User: How does a small helical protein grip a site that mixes exposed loop backbone, acidic side chains and greasy patches? Its polar groups need partners as they lose water, while its nonpolar surfaces need a close fit. The target is the PRD domain/PTS system IIA domain-containing protein from Streptococcus merionis.

Target sequence: MRFRSSSQKNFPIYYPMLNQHFNSKEDLLVETSKKLEDEGFVTNKFSESLLERERLGSTEFPLGVAIPHGKPSFVNKTFVAVITLITKIKWYESFVDTIFLVGIAKKDMEWTREIVSNIYRFINDKEELKKLKNKKSNKEVVKILYGKN

Starting minibinder, 66 residues: MLSKEELQKFLARIRRQAARIAKDTSVDKAIEYLDFYSPALKQNMSEEEYKKQISEIKEVIQEAKQ

Computed backbone of the complex, before any changes:
């Protein structure tokens, strides 16, 4: 099993950004993409690919969650940025306070369903999402995302 | 698990957006959009209900082109 806790190789890389404040969806996407670019996760074209995907249709989910994602061609290292907001922001039709911003490199595309499936256990379950949102530190958030308490 | 009310709102949004995408862009893009959400739907219902819902949304997608 590729995500077994005992043999996990820190894949995907989880990038927590807790208790953030942004004025809009677009600001969140652009500013977060710039941070990820500076750390080598994405190219400078990734932010526009995020915005392009949002223009097709919503990436919002129930329970105040969104899963924006960009083109694999602009991703150098596969990641999930996990952003929690102090104040909810309008995403499309609803307000969100938890964002899973996903970038999957071309070489890792076969893992897409597994990576996204792990995120889905938080977006389909109020109690699991609450556990995630109640974590105080980046390390604790990363542990729960890899399936460790 | 999403509540029944939360799940119904989620399904309704997917249907509306997929139909809009099918009309405004293409059936292929609408199916791609549905596929983005389908694993989350699967986790909230029986396999039988999931197949029924996916089939109904695909019918809505095809109808939107008419």
């Amino acid at each position: 099993m590729r995500f077994r806790s005992s043999s996990q190789k820190n894949f995907p890389i989880y990038y927590p950004m807790l208790n953030q404040h942004f004025n809009s969806k677009e600001d969140l996407l652009v500013e977060t993409s710039k941070k990820l670019e500076d750390e080598g996760f994405v190219t400078n074209k990734f932010s526009e690919s995020l915005l392009e995907r949002e223009r097709l249709g919503s990436t919002e989910f129930p329970l105040g969650v969104a899963i924006p994602h960009g083109k694999p061609s602009f991703v150098n290292k596969t990641f999930v940025a996990v952003i929690t907001l102090i104040t909810k922001i309008k995403w499309y039709e609803s307000f969100v306070d938890t964002i899973f911003l996903v970038g999957i490199a071309k070489k890792d595309m076969e893992w897409t369903r597994e990576i996204v499936s792990n995120i889905y256990r938080f977006i389909n379950d109020k109690e699991e999402l609450k556990k995630l949102k109640n974590k105080k530190s980046n390390k604790e958030v990363v542990k729960i995302l890899y399936g460790k308490n | 698990m999403l509540s029944k009310e939360e799940l119904q709102k989620f399904l309704a949004r997917i249907r509306r957006q997929a139909a809009r995408i099918a009309k405004d862009t293409s059936v292929d893009k609408a199916i791609e959009y549905l596929d983005f959400y389908s694993p989350a739907l699967k986790q909230n219902m029986s396999e039988e209900e999931y197949k029924k819902q996916i089939s109904e949304i695909k019918e809505v997608i095809q109808e939107a082109k008419q």

Expert: The design sets its first two helices against the target loop from G57 to L63, the nearby Y92 and E93, and the target helix bearing Y120 and N124. All structures and binding changes here come from computational prediction, not measurement. Each round is compared with the current lead, initially your starting design.

User: Does the R16L/I21T/F36Y/Q43K variant outperform the starting design at binding?

Expert: No, it is predicted to underperform by a wide margin. Leucine at 16, on helix 1, gives up the salt bridge to target E93, and lysine at 43 loses the hydrogen bond to target N124. Binder T21 and Y36 gain hydrogen bonds to the target backbone at L56 and I67, respectively, apparently without compensating. The lost charge pair is a plausible cause, but no substitution is isolated.

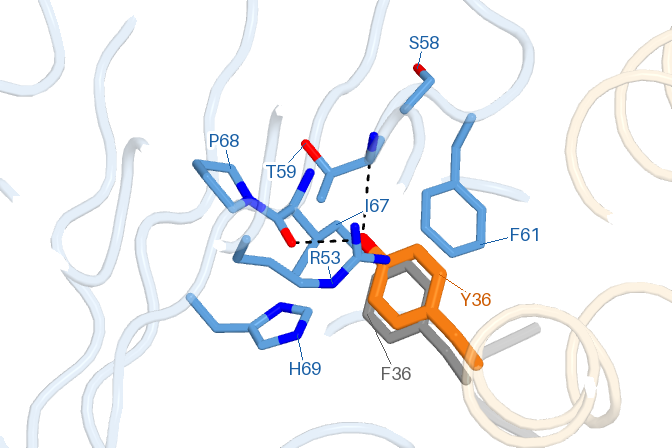
F36Y is shown with the old side chain gray, the new one orange, and target residues including T59, F61, I67 and H69 blue. In every panel, a dashed line is a polar contact in that particular model; only those that persist from model to model count as bonds in the text.

User: How would M1G/Q43M change the interaction with the target?

Expert: It would strengthen it, the prediction says, so this becomes the current lead. Glycine keeps the first residue's backbone hydrogen bond to target N124, which needs no side chain. On helix 2, position 43 trades its hydrogen bond to target N124 for contact with target Y120. Flexible, nonpolar methionine suits an aromatic surface, which may explain the gain, though M1G could contribute.

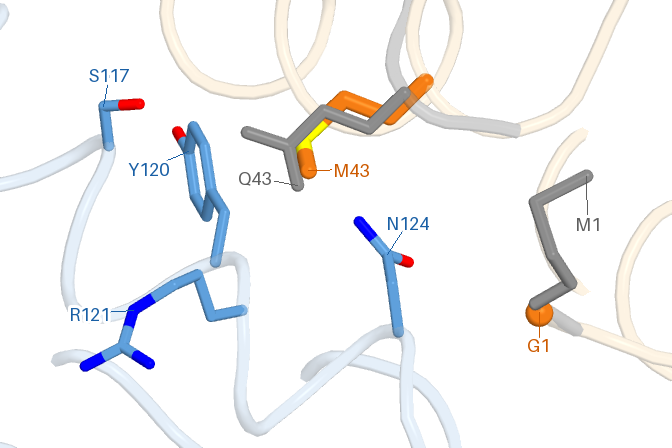
Q43M, made with M1G, is shown beside target S117, Y120, R121 and N124.

User: Would ordering Q17N/A40G/M43E give me a better binder than I have now?

Expert: No, a worse binder is predicted. Binder Q17 hydrogen-bonds to the backbone of target S58 and rests against target Y92, whereas the shorter asparagine only grazes S58. Glycine at 40 loses contact with target F61, and glutamate at 43 shifts from target Y120 to R121. Thinner coverage of these aromatic residues probably matters.

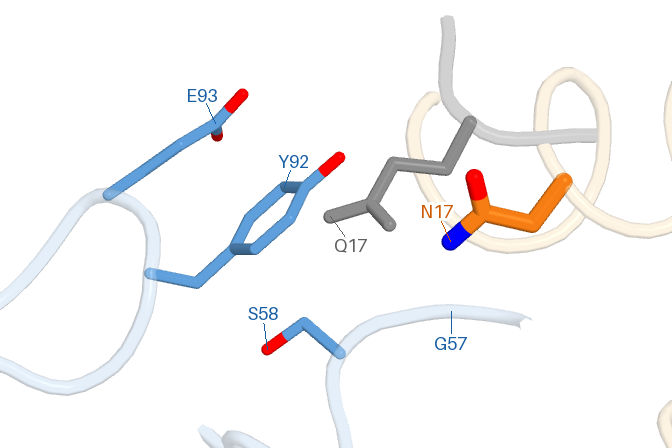
Q17N is shown with target G57, S58, Y92 and E93.

User: Might the R16E/M43N variant be expected to bind the target more poorly?

Expert: Yes, much poorer binding is expected. Glutamate at 16 replaces the salt bridge to target E93 with a nearby like charge, which should repel. Asparagine at 43 also leaves target Y120 for N124, so the charge reversal may not bear all the blame.

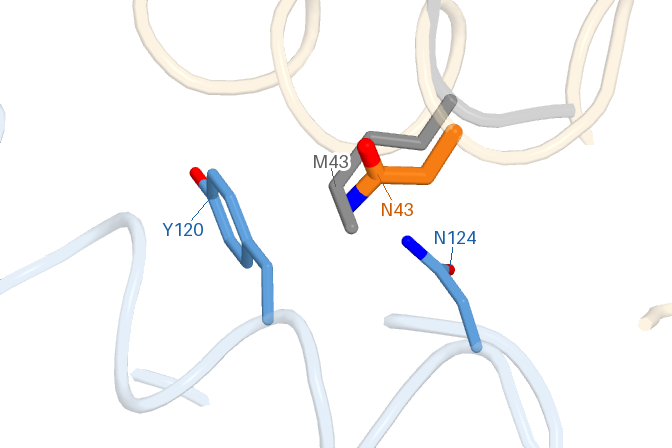
M43N is shown with target Y120 and N124.

User: With Y37K, is binding to the target tightened or loosened?

Expert: Seemingly neither, in the prediction, so the current lead stays. Like tyrosine, lysine at this helix 2 position hydrogen-bonds to the backbone of target S58 and E60 and lies against F61. A donor at the end of a nonpolar stem seems sufficient. Nearby, binder Y33 loses its contacts with target R53 and S58 at no evident net cost.

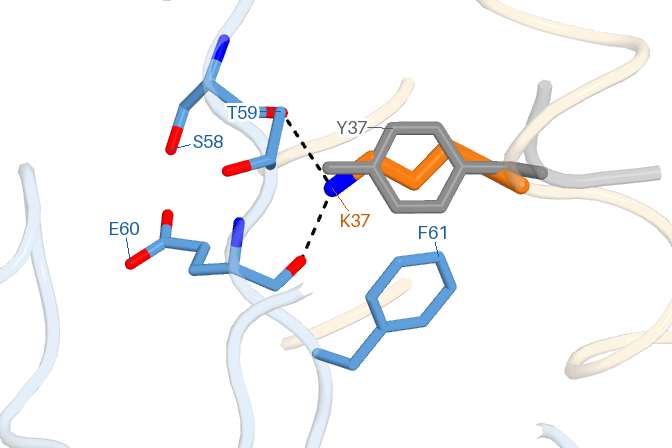
Y37K is shown with target S58, T59, E60 and F61.

User: Does the R13N/Q17R variant outperform the current lead at binding?

Expert: No, it is predicted to underperform. Asparagine at 13 loses the salt bridges to target E60 and E93, and arginine at 17, a helical turn along, takes them over. However, position 17 no longer bonds to the backbone of target S58, and binder R20 lets go of the backbone of target L56. This suggests that charge pairing cannot replace those hydrogen bonds.

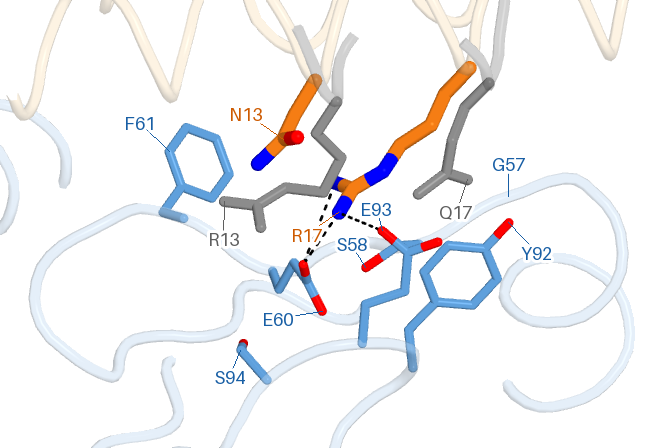
Q17R and R13N are shown with target residues including S58, E60, Y92 and E93.

User: How would A40V change the interaction with the target?

Expert: It would weaken it, as modelled. Valine keeps alanine's contacts with target F61 and Y120 and also reaches I123. Elsewhere, binder E6 loses its salt bridge to target K126, and binder Y33 loses its hold on target R53 and S58. The extra bulk may shift how this design sits, as the local contacts alone do not explain the decline.

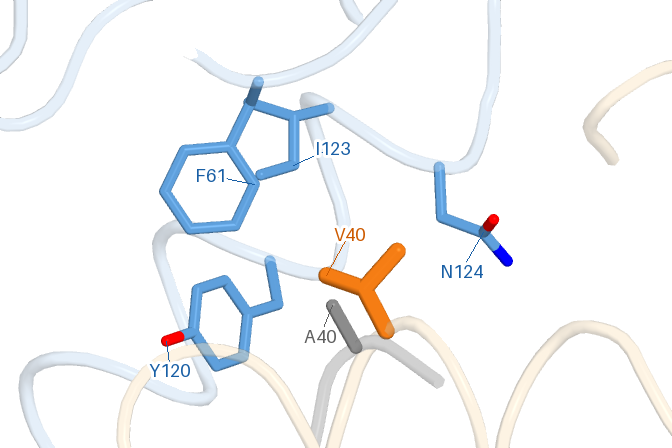
A40V is shown with target F61, Y120, I123 and N124.

User: Would ordering F10W/F36L give me a better binder than I have now?

Expert: No, a far worse one, by prediction. Binder F36 nestles among target T59, F61, I67 and H69, and the smaller leucine misses T59 and I67. Tryptophan at 10 still meets target F61 and P62. An underfilled pocket around position 36 is the likelier cause, though the larger ring at 10 could also interfere.

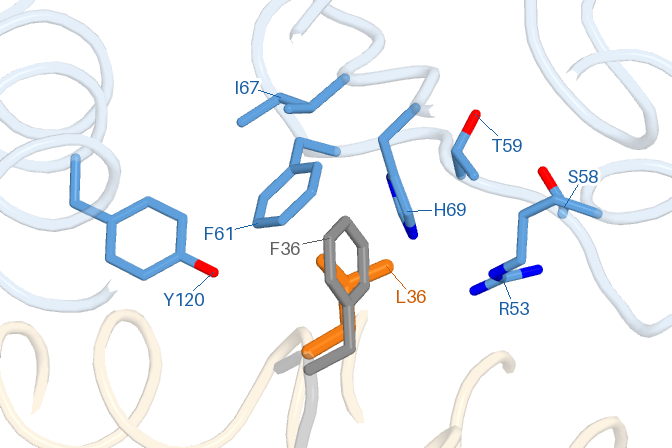
F36L is shown with target residues including T59, F61, I67 and H69.

User: Might the T25H/Y33F/Y37K variant be expected to bind the target more poorly?

Expert: No, it is expected to bind better, and all three substitutions enter the current lead. Histidine at 25 leans on target L56, which threonine hardly reached. Phenylalanine at 33 stays on target G57 but gives up R53 and the hydrogen bond to S58, while lysine at 37 preserves tyrosine's contacts. Since Y37K alone was neutral, the gain probably involves the other substitutions or the combination.

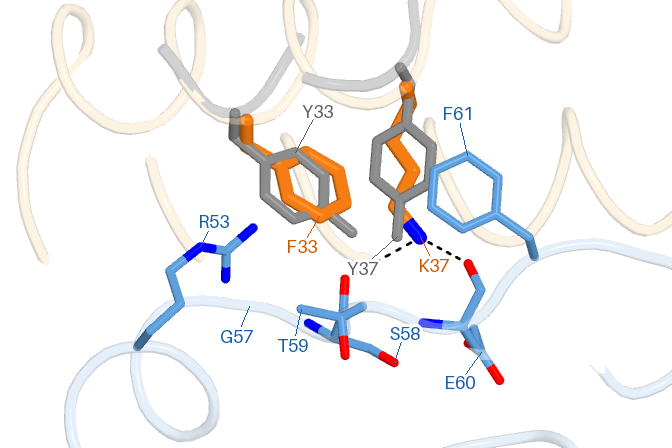
Y37K and Y33F are shown with target R53 and the stretch from G57 to F61.

User: With R13S, is binding to the target tightened or loosened?

Expert: Tightened, by the look of the prediction, and serine is carried forward. In the lead entering this round, binder R13 rests against target E93 without a salt bridge to it. Serine makes a hydrogen bond there instead, although binder Q17 loses one to target E60. A short donor may be cheaper to hold in place than a long, flexible arginine.

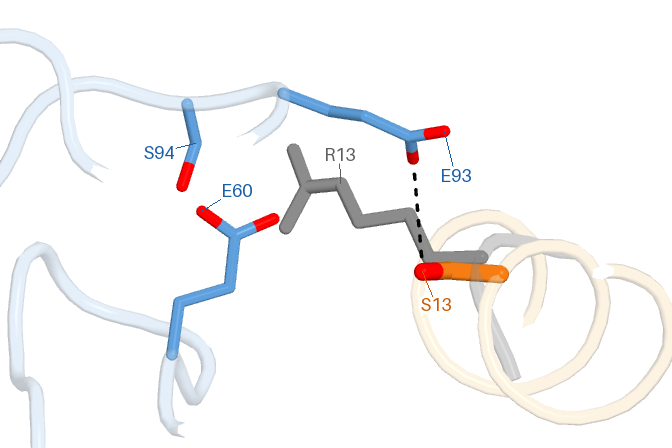
R13S is shown with target E60, E93 and S94.

User: Does the A40V/E47K/K51N/K65A variant outperform the current lead at binding?

Expert: Yes, it is predicted to outperform it and takes its place. Alanine at 40 touches only target F61 at this stage, while valine extends the nonpolar contact to Y120 and I123. The other substitutions lie on helix 3, with no lasting target contact before or after. A40V alone hurt an earlier lead, so either the intervening changes now accommodate valine or the helix 3 changes help indirectly.

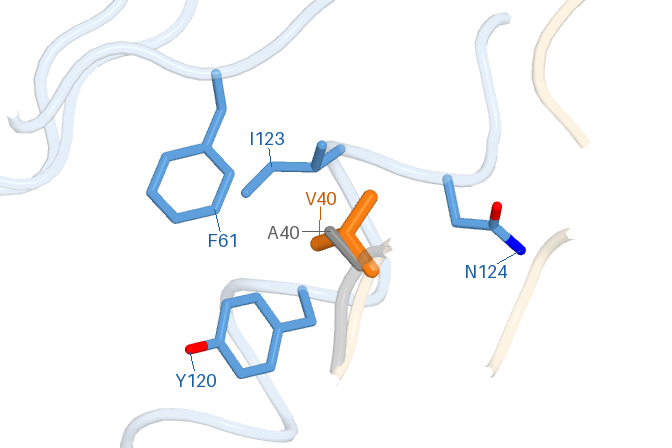
A40V is shown among target F61, Y120, I123 and N124.

User: How would P39L change the interaction with the target?

Expert: It would be expected to weaken it. Leucine keeps proline's contact with target Y120 and adds V116, while binder D35 gains polar contacts with target R53 and H69. Yet binder F36 slips off target T59. Proline may shape helix 2 in a way that seats F36, and added contacts need not mean a better fit.

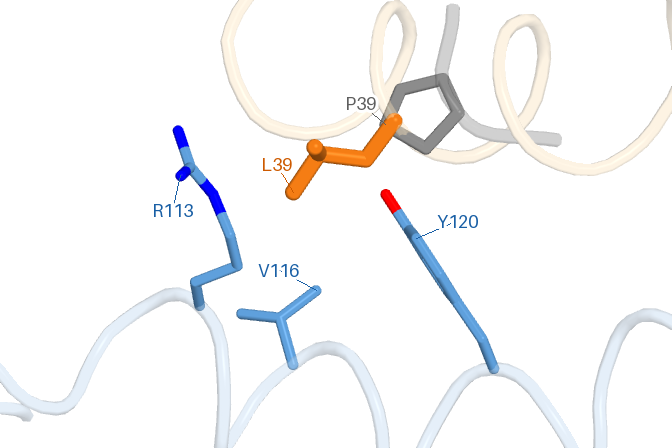
P39L is shown with target R113, V116 and Y120.

User: Would ordering I21Y/F36V/V40W give me a better binder than I have now?

Expert: No, a much worse binder is predicted. Valine at 36 only skims the pocket that phenylalanine filled. Tyrosine at 21 moves from target L56 to G57 and S58, and binder Q17 and R20 lose their bonds to the target backbone. Tryptophan at 40 adds contacts with target P62 and N124, but these apparently cannot offset the losses, and its bulk might even contribute to them.

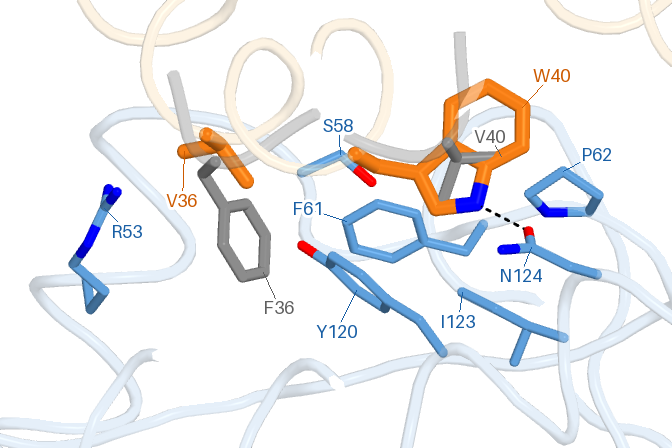
V40W and F36V are shown with target residues including F61, P62, Y120 and I123.

User: Might the I21T variant be expected to bind the target more poorly?

Expert: No, predicted binding is similar, and the current lead keeps isoleucine. Threonine exchanges nonpolar contact with target L56 for a hydrogen bond to its backbone, while binder R20 loses its own bond there. The trade looks even, which suggests that I21T was not the main problem in the first round.

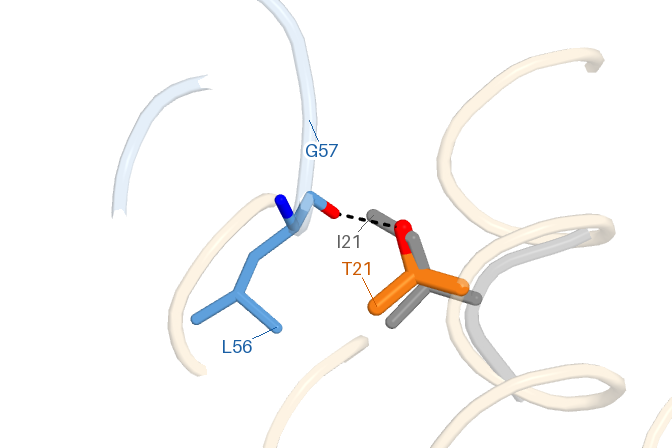
I21T is shown with target L56 and G57.

User: With F10I/S13T, is binding to the target tightened or loosened?

Expert: Greatly loosened, going by the prediction. Binder F10 covers target F61 and P62, but isoleucine reaches only P62. Binder L2 also comes away from target L63, and binder V40 from target Y120. Threonine at 13 retains the hydrogen bond to target E93, so the missing aromatic ring is the stronger suspect.

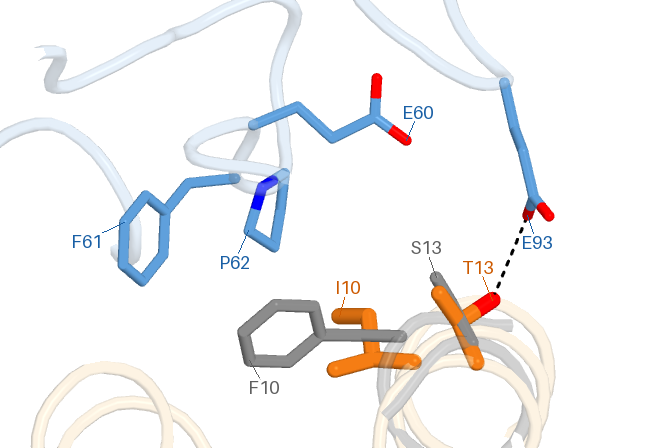
F10I and S13T are shown with target E60, F61, P62 and E93.

User: Does the E6I variant outperform the current lead at binding?

Expert: No, they are predicted to perform alike, so E6 stays. Near the start of helix 1, isoleucine replaces a salt bridge to target K126 with nonpolar contact on target P62. Either that bridge is worth little or the new contact makes up for it.

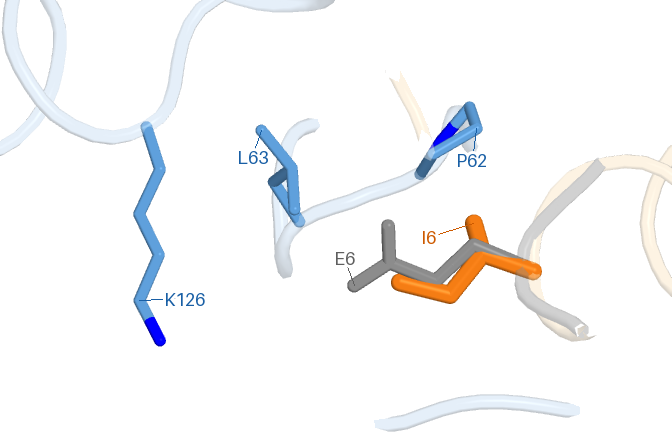
E6I is shown with target P62, L63 and K126.

User: How would Q17L/R20F/F36I/P39F change the interaction with the target?

Expert: It would weaken it sharply, according to the prediction. The binder cannot be placed reliably, so its new contacts are unknown. The substitutions remove the side chains that bond to the backbone of target S58 and L56, the ring beside target F61 and the proline against target Y120. Any of these losses could contribute.

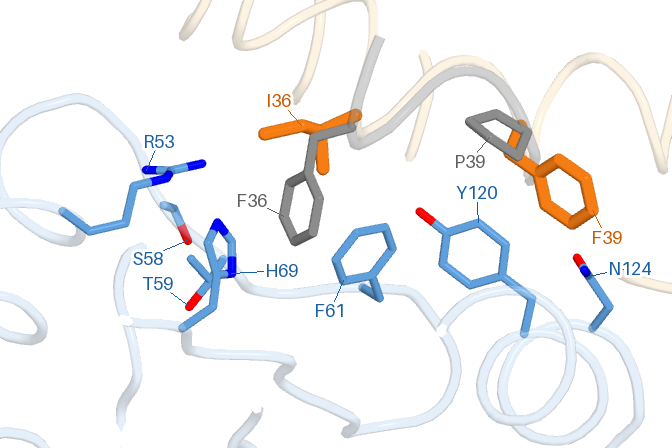
F36I and P39F are shown, in an uncertain placement, with target residues including F61, H69 and Y120.

User: Would ordering G1E/Q17N/R20Y/V40T give me a better binder than I have now?

Expert: No, a far worse binder is expected. Glutamate at 1 loses the backbone hydrogen bond to target N124, and tyrosine at 20 loses the bond to target L56, from which binder K29 also withdraws. Threonine at 40 bonds to target N124 but abandons Y120 and I123. Asparagine at 17 keeps its bond to target S58 here, so the damage may lie mostly with the others.

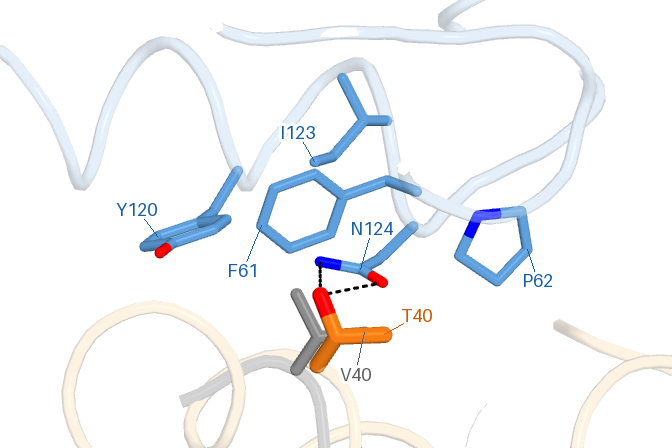
V40T is shown with target F61, P62, Y120, I123 and N124.

User: Might the Q17I/R20F variant be expected to bind the target more poorly?

Expert: Yes, poorer binding is expected. Isoleucine at 17 still touches target Y92 but cannot hydrogen-bond to the backbone of S58. Phenylalanine at 20 loses the bond to target L56 and finds no stable partner. Nonpolar side chains seem a poor match for this exposed backbone.

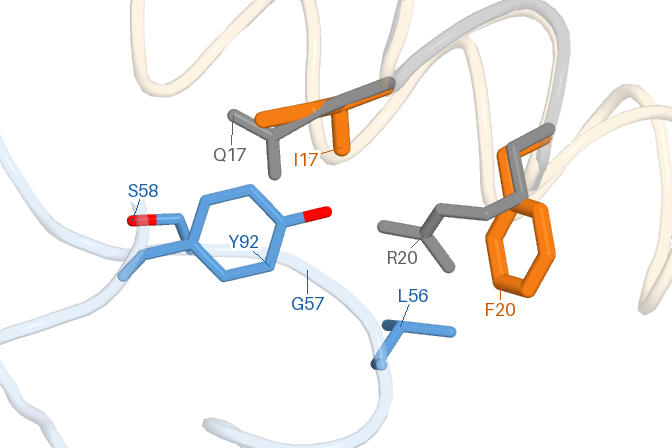
Q17I and R20F are shown with target L56, G57, S58 and Y92.

User: Which design comes out best overall?

Expert: The lead from round eleven, whose predicted binding is far better than the starting design's, with a confidently modelled interface. It carries M1G/R13S/T25H/Y33F/Y37K/A40V/Q43M/E47K/K51N/K65A.

Its sequence is: GLSKEELQKFLASIRRQAARIAKDHSVDKAIEFLDFKSPVLKMNMSKEEYNKQISEIKEVIQEAAQ

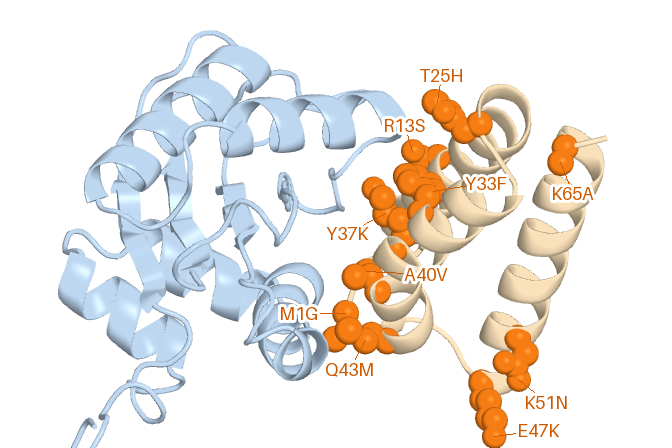
The final complex is shown with the target pale blue, the binder pale orange and side chains that differ from the start as orange spheres.

User: What does this target want from a binder?

Expert: The predictions favor a nonpolar center around target F61, with phenylalanine at binder position 10 covering target F61 and P62, and phenylalanine at 36 fitting among target T59, F61, I67 and H69. Next to it, they favor binder P39 and M43 against target Y120 and a small nonpolar residue at 40, where the choice of alanine or valine depends on the rest of the design.

Around that center, they favor hydrogen-bond donors for the target's exposed backbone: binder Q17 for target S58, binder R20 for target L56, and lysine or tyrosine at 37 for target S58 and E60. Target E93 is best met by arginine at binder position 16 and serine at 13. Positions 6 and 21 each tolerate the polar and nonpolar options tested singly.

The predictions argue against aliphatic replacements at 10 or 36, removing or reversing the charge at 16, nonpolar side chains at 17 and 20, leucine at 39, and glycine, threonine or tryptophan at 40. Apart from P39L, those warnings come from combined substitutions, so each is an inference about its position.